Scientist: The target is a phage head closure protein from Hymenobacter: MAVRAGQFREQIQLVFPSEAVSDGVGGWITSGEGRKVLVWARIQQLKGSQLLALGKEISSEVFRIYTRFSPTLLTADRLIWGNKDMKITSMTTDERRTEITIYATNGN

The starting design is a 79-residue minibinder: HPEFVFPEDWSDEIIAEQAYYGLRWYIKRGNEEEAERIAEAANAKQLVLVAEFIDDEEVKEPVLRIIRRVLRRKARRGQ

Predicted starting complex, target first:
């Protein structure tokens, strides 16, 4: 019962890089669309001084997202939330590896 | 549409919690088909635990209905 009720209210899709396969001539091709995993998360939009501390313009859309830790989620490179398809710029975890903190940008 | 798969290192309680959040999310949006796909991704033990996480009366009846349907289906398959 370590989970706070209602904390993870938002659905996100974590999008992983497409698998590369050999083309038989020393190159690589994608094997299809990137894999997607659905998880539920808490989402904050960063504002004001938080954006400035990251070197971002005040008008930037930057989000901080929390979800449950799993090492299998750390390789995701995009995040879909509603109609926003965002680039993941970093992922960090706490020392106890209980949650992942994701930073993502919309529109760059 | 994306394949729903729980990370394998999650405990049964975390999976049940996430499954509930997914069920709530889709049910509120009128998409019980996708809600059922989430329930199918959990195992029977995890589905029994989902009831402990229900926190919204509007979704209680459809959550329990979907869970019972999936549990019956898994029982027929020996899952």
């Amino acid at each position: 019962m370590a989970v706070r009720a209602g904390q993870f209210r938002e659905q996100i899709q974590l999008v992983f890089p497409s698998e590369a396969v050999s083309d038989g001539v020393g190159g690589w091709i994608t094997s299809g669309e990137g894999r997607k995993v659905l998880v539920w998360a808490r989402i904050q939009q960063l504002k004001g001084s938080q954006l400035l501390a990251l070197g971002k313009e005040i008008s930037s859309e930057v989000f901080r997202i929390y979800t449950r830790f799993s090492p299998t989620l750390l390789t995701a490179d995009r995040l879909i939330w509603g109609n926003k398809d965002m680039k993941i710029t970093s992922m960090t975890t706490d020392e106890r590896r209980t949650e992942i903190t994701i930073y993502a940008t919309n529109g760059n | 549409h994306p394949e729903f798969v729980f990370p394998e290192d999650w405990s049964d309680e975390i999976i049940a919690e996430q499954a509930y959040y997914g069920l709530r999310w889709y049910i509120k949006r009128g998409n019980e088909e996708e809600a059922e796909r989430i329930a199918e991704a959990a195992n029977a033990k995890q589905l029994v635990l989902v009831a402990e996480f229900i926190d919204d009366e509007e979704v209680k009846e459809p959550v329990l209905r979907i869970i019972r349907r999936v549990l019956r289906r898994k029982a027929r398959r020996g899952q």

What is the site like?

Colleague: The target's strands contribute E10, Q11, V37 to W40, T67 and R68. Its loops supply R4 to R9, F69 and S70, and a helix adds P71 to L73. All structures and effects here come from computation, not experiment.

Scientist: True or false: the binder mutation D9L weakens predicted binding.

Colleague: False, predicted binding becomes far stronger. The starting design has no reliable placement on the target, whereas this variant rests its loop leucine against target P71. A nonpolar side chain probably suits that proline ring better than a charged aspartate. This becomes the reference, the best design so far, on which further mutations are made and judged.

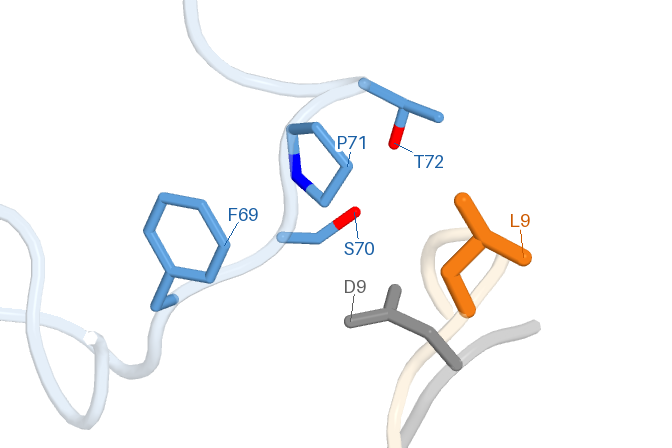
D9L near target F69, S70, P71 and T72, with the old side chain gray, the new one orange and target residues blue. The close-ups each come from a single predicted structure, whose polar contacts are dashed; only those that persist from model to model count as bonds in the text.

Scientist: Could E17K give a tighter modelled hold?

Colleague: No, the modelled hold is far looser. E17, in the binder's first helix, lies against target R68 and forms a salt bridge with it. Lysine would bring positive charges together, which may explain why the variant cannot be placed reliably.

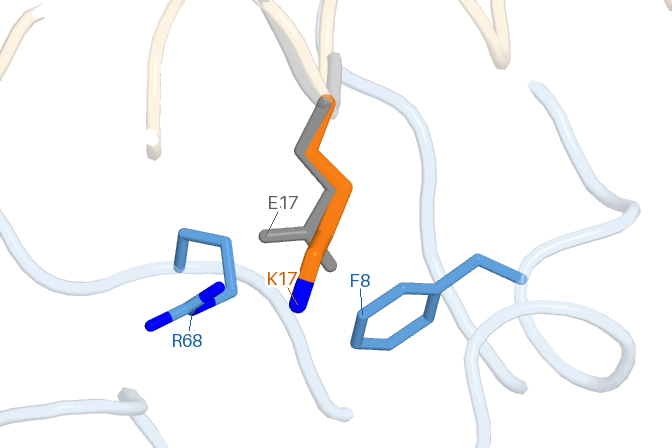
E17K laid onto the reference pose, with target F8 and R68.

Scientist: In short, what is the expected effect of P7I?

Colleague: It is expected to diminish binding greatly. The binder's loop proline touches target V37, V39 and L73, while isoleucine keeps only L73. New contacts elsewhere, from binder P2 to target Q13 and L38 and from binder Y26 to target W40, do not compensate. Proline's rigid ring may both fit this patch and shape the loop.

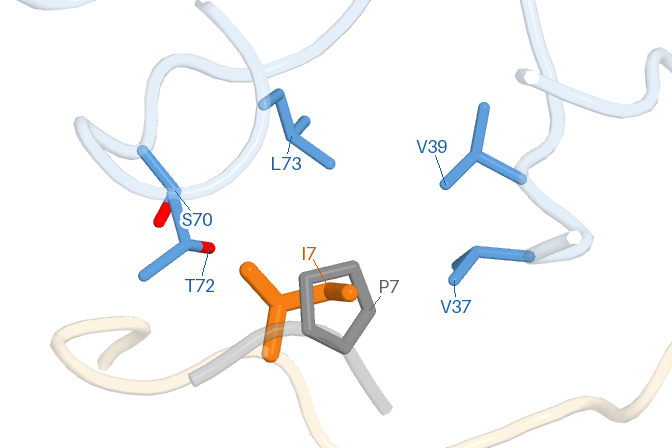
P7I with target V37, V39 and L73.

Scientist: Does I14V/E17D/Y21R/R24H sacrifice predicted binding strength?

Colleague: Yes, much predicted strength is lost, and no dependable complex emerges. All four positions lie in the first helix. In the reference, binder I14 and E17 meet target R68, and binder Y21 meets target A5, F8 and W40. Binder R24 hydrogen-bonds to the target's F8 backbone, close to its like-charged R9. Shortening residues 14 and 17 could loosen the grip on R68, but this variant cannot single out a cause.

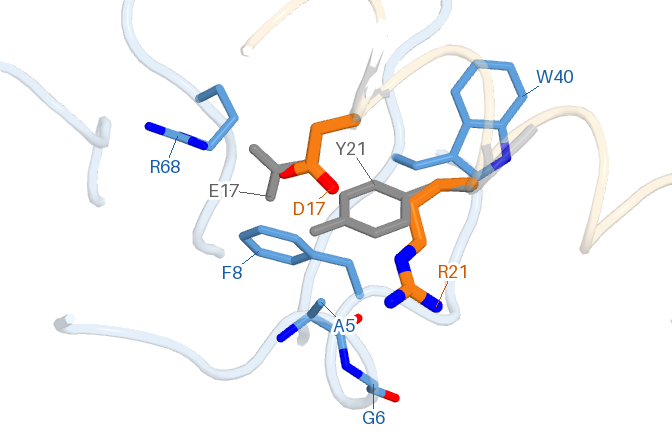
Y21R and E17D laid onto the reference pose, with target A5, F8, W40 and R68.

Scientist: True or false: Y21R alone makes a weaker binder in the predictions.

Colleague: True, it is predicted to be far weaker, with no settled position. The tyrosine ring sits among target A5, F8 and W40, nonpolar surroundings that probably suit a charged arginine poorly. This mutation could account for the previous loss, though that does not clear the other three.

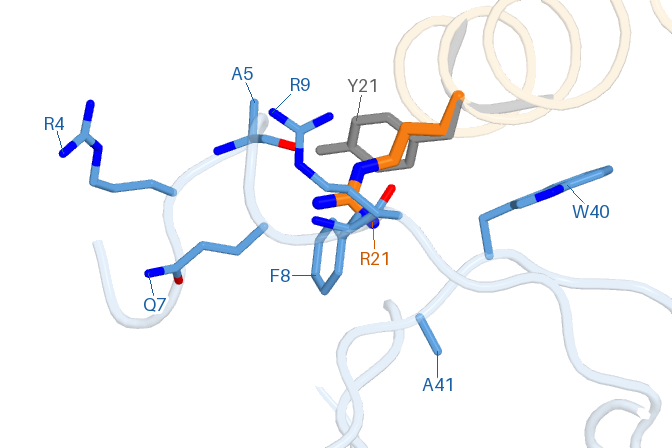
Y21R laid onto the reference pose, with target A5, F8, R9 and W40.

Scientist: Could Q18N tighten the computed hold?

Colleague: No, the computed hold loosens sharply, and the placement becomes uncertain. From the first helix, binder Q18 lies against target W40 and hydrogen-bonds to its backbone. Asparagine keeps the amide but is one carbon shorter, so reach seems to matter.

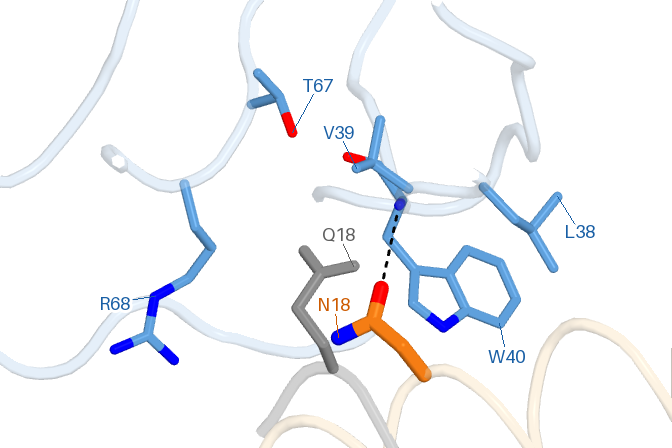
Q18N with target L38, V39 and W40.

Scientist: Briefly, what should Y21F do to binding?

Colleague: It is expected to enhance binding, and the variant becomes the reference. The ring stays against target F8 and W40 and touches G6 instead of A5. Binder E17 gains contact with target F8, binder R24 loses its backbone hydrogen bond, and binder K28 no longer sits near the like-charged target R9. The hydroxyl looks dispensable here, though the gain may come from those surrounding shifts.

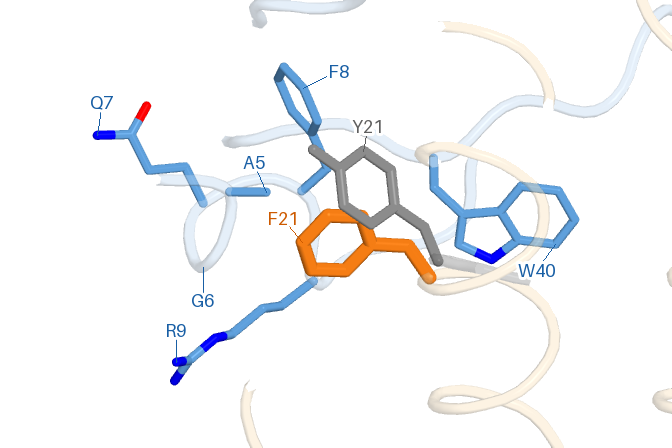
Y21F with target A5, G6, F8 and W40.

Scientist: Does E17A cost predicted strength?

Colleague: Yes, predicted strength falls steeply, leaving no trustworthy arrangement. Binder E17 touches target F8 and pairs with target R68. Alanine adds no repulsion, so simply losing the glutamate's interactions appears costly.

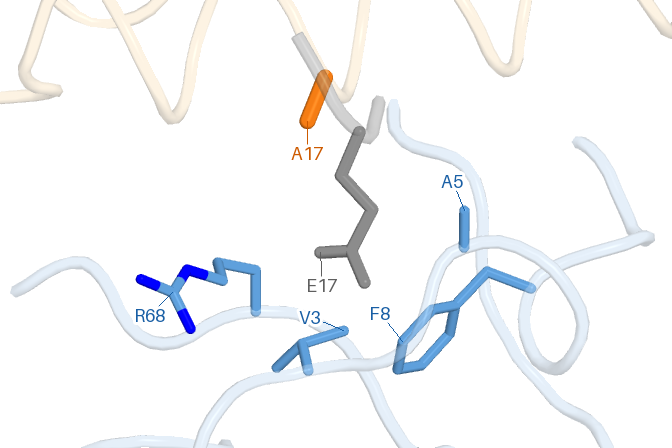
E17A with target F8 and R68.

Scientist: True or false: F4Y weakens modelled binding.

Colleague: True, modelled binding is much weaker, and the binder's position is unresolved. Its loop residue F4 nestles against target L38 and W40. An added hydroxyl may crowd that nonpolar contact or be buried without a partner.

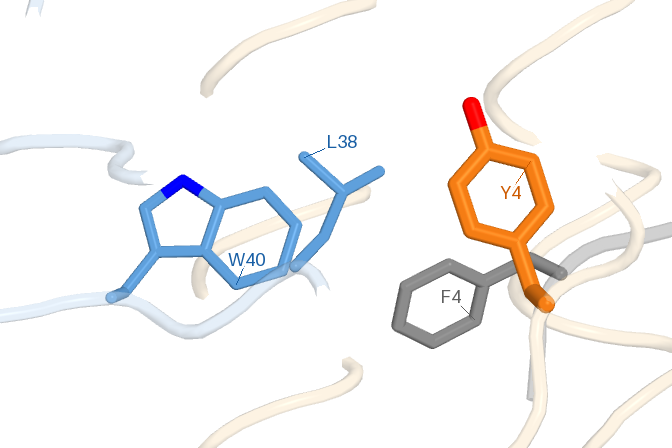
F4Y with target L38 and W40.

Scientist: Could L9F/F21L/R24K/Y26M tighten the predicted grip?

Colleague: No, the predicted grip is far looser, with no clear docking. In the reference, binder L9 touches target P71, binder F21 meets target G6, F8 and W40, and binder R24 lies against target R9. Binder Y26, also in the first helix, hydrogen-bonds to target Q11. Losing that bond or the ring at 21 is a plausible cause, but the effects are not separated.

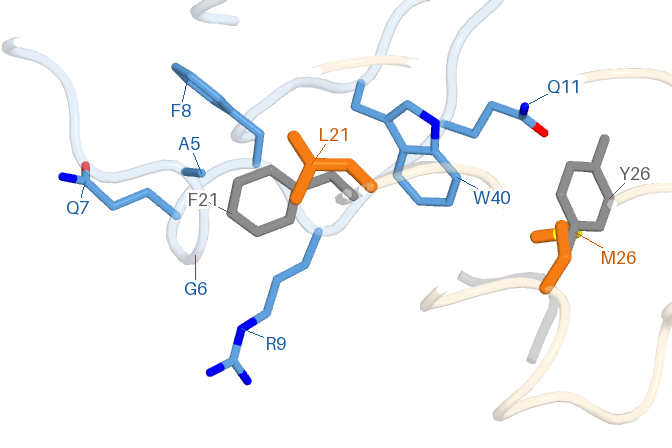
F21L and Y26M with target G6, F8, Q11 and W40.

Scientist: What is the short forecast for Y26E?

Colleague: Binding is expected to diminish greatly, and no reliable complex appears. Glutamate can accept hydrogen bonds, but it is shorter than tyrosine and charged, so it probably cannot reproduce the bond to target Q11.

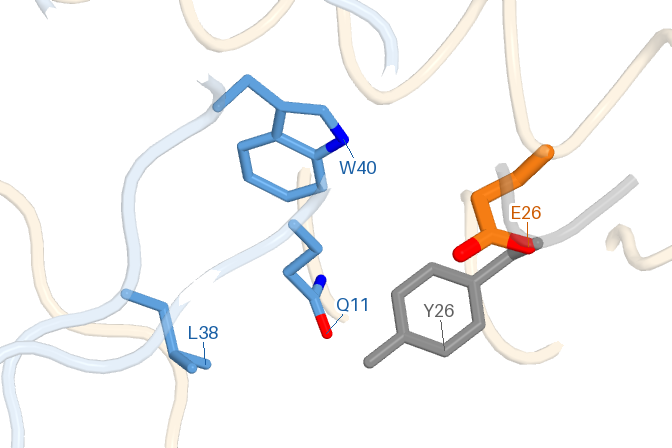
Y26E with target Q11, L38 and W40.

Scientist: Does Y26W sacrifice computed strength?

Colleague: Yes, computed strength drops heavily, and the placement is again doubtful. Tryptophan is aromatic but bulkier, and lacks tyrosine's hydroxyl. A ring alone seems insufficient beside target Q11.

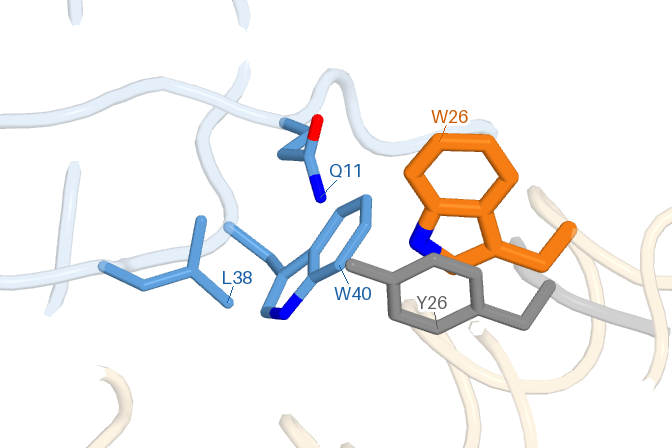
Y26W with target Q11, L38 and W40.

Scientist: True or false: G22M lowers predicted affinity.

Colleague: True, predicted affinity is far lower, with no convincing fit. G22, in the binder's first helix, only grazes target W40. Sparse contact need not mean an empty pocket: glycine may leave room for the tryptophan that methionine would take away.

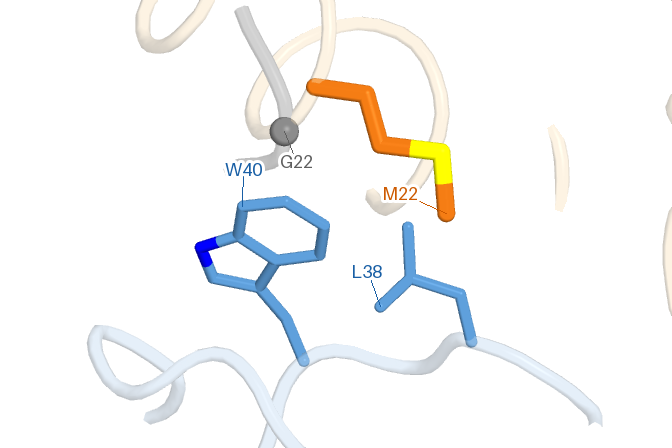
G22M with target L38 and W40.

Scientist: Could V5E/L9F/F21Y/R24W give a firmer modelled hold?

Colleague: Yes, the modelled hold is firmer, and this becomes the reference. Binder F9 reaches target T72 as well as P71. The restored Y21 contacts target Q7, F8 and W40 and hydrogen-bonds to the Q7 backbone. Binder W24 lies against target R9 without arginine's like charge, possibly allowing a cation–pi interaction. Binder loop position 5 makes no lasting contact before or after. No single mutation can take the credit, but L9F, also present in an earlier losing variant, is evidently tolerated in this combination.

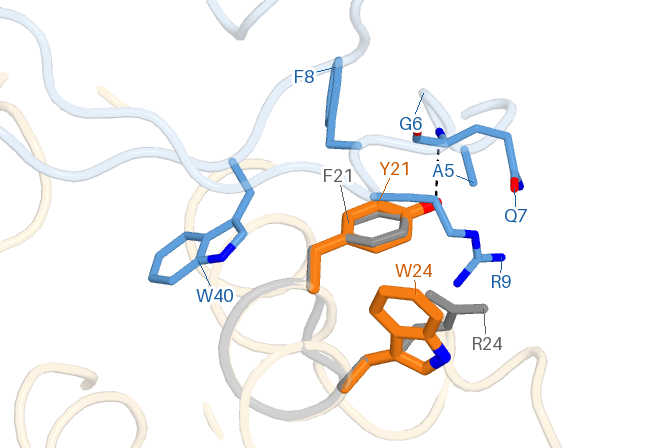
F21Y and R24W with target Q7, F8, R9 and W40.

Scientist: How should E17L affect binding?

Colleague: It is expected to diminish binding greatly, leaving the docking uncertain. Binder E17 now hydrogen-bonds to the target's G6 backbone, besides touching its F8 and pairing with its R68. Leucine offers nonpolar surface but can make neither polar interaction, which likely explains the loss.

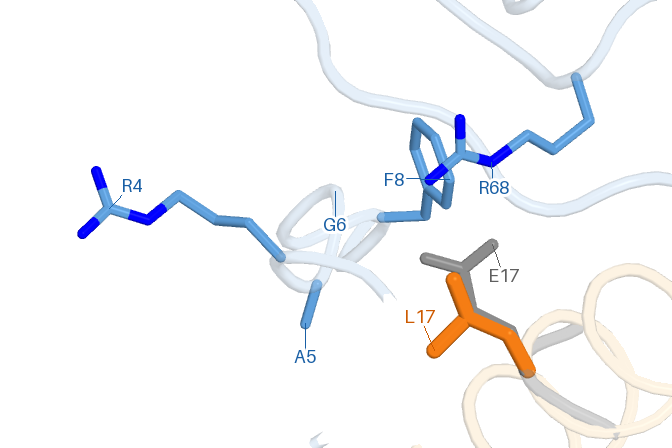
E17L laid onto the reference pose, with target G6, F8 and R68.

Scientist: Does E17S give up predicted strength?

Colleague: Yes, a great deal of predicted strength goes, along with any dependable placement. Serine is polar but short and uncharged, so it cannot replace the salt bridge to target R68. Polarity alone appears inadequate.

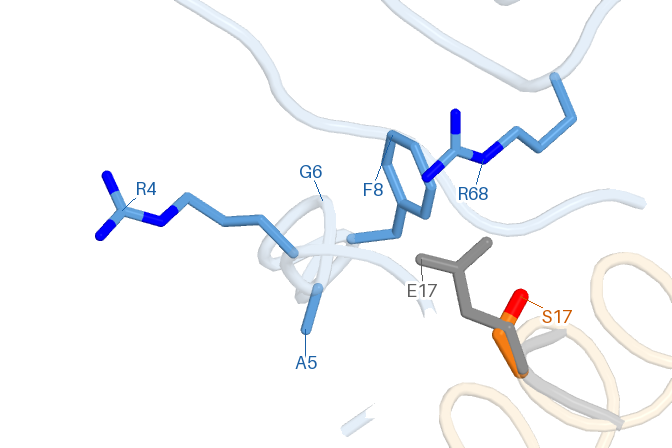
E17S laid onto the reference pose, with target G6, F8 and R68.

Scientist: True or false: E13Y weakens computed binding.

Colleague: False; computed binding barely shifts, and the reference stays. Neither glutamate nor tyrosine at this first-helix position keeps up a contact with the target, which fits the lack of effect.

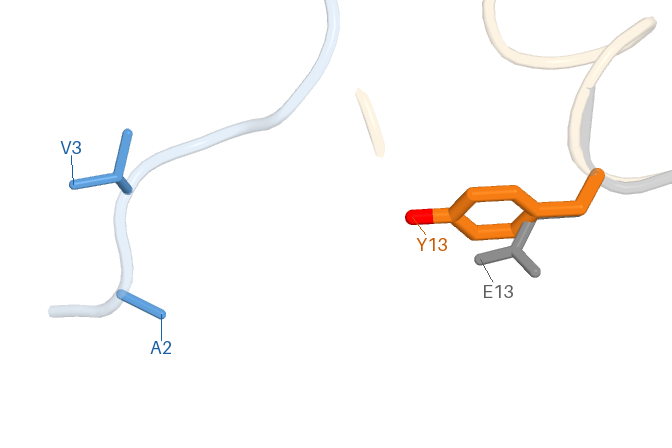
E13Y with target A2 and V3.

Scientist: Which design is best overall?

Colleague: The one carrying V5E/D9F/R24W relative to the start: HPEFEFPEFWSDEIIAEQAYYGLWWYIKRGNEEEAERIAEAANAKQLVLVAEFIDDEEVKEPVLRIIRRVLRRKARRGQ

It is predicted to bind far better than the starting design, and its interface is modelled with confidence.

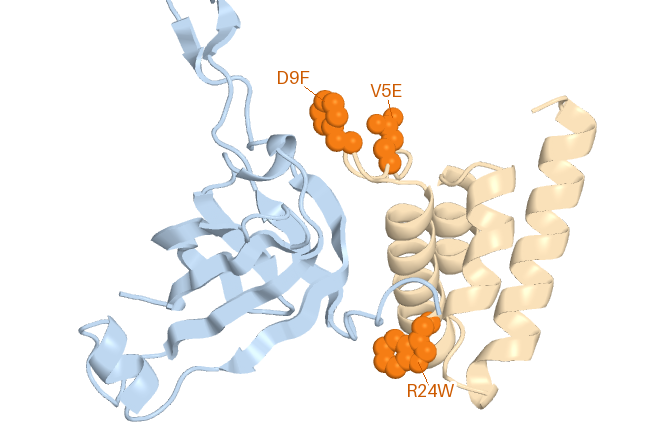
The final complex, with the target pale blue, the binder pale orange and the side chains changed by V5E/D9F/R24W as orange spheres.

Scientist: What does this target want from a binder?

Colleague: The predictions favor a close fit around target W40, supplied by binder F4, Q18, Y21, W25 and I38, with glycine kept at 22. In the binder's first helix, they favor glutamate at 17 for target R68, glutamine at 18 for the W40 backbone, phenylalanine or tyrosine at 21, and tyrosine at 26 for target Q11.

In the binder's loop, they favor proline at 7 against target V39 and L73, and a hydrophobic residue at 9 against target P71. Binder W10 and I14 also meet target R68, while binder W24 and D55 engage target R9, though none of these is tested alone.

They disfavor losing the negative charge at binder position 17, shortening 18, removing the ring at 21 or adding bulk at 22. Even mild-looking swaps such as F4Y and Y26W carry a large predicted cost.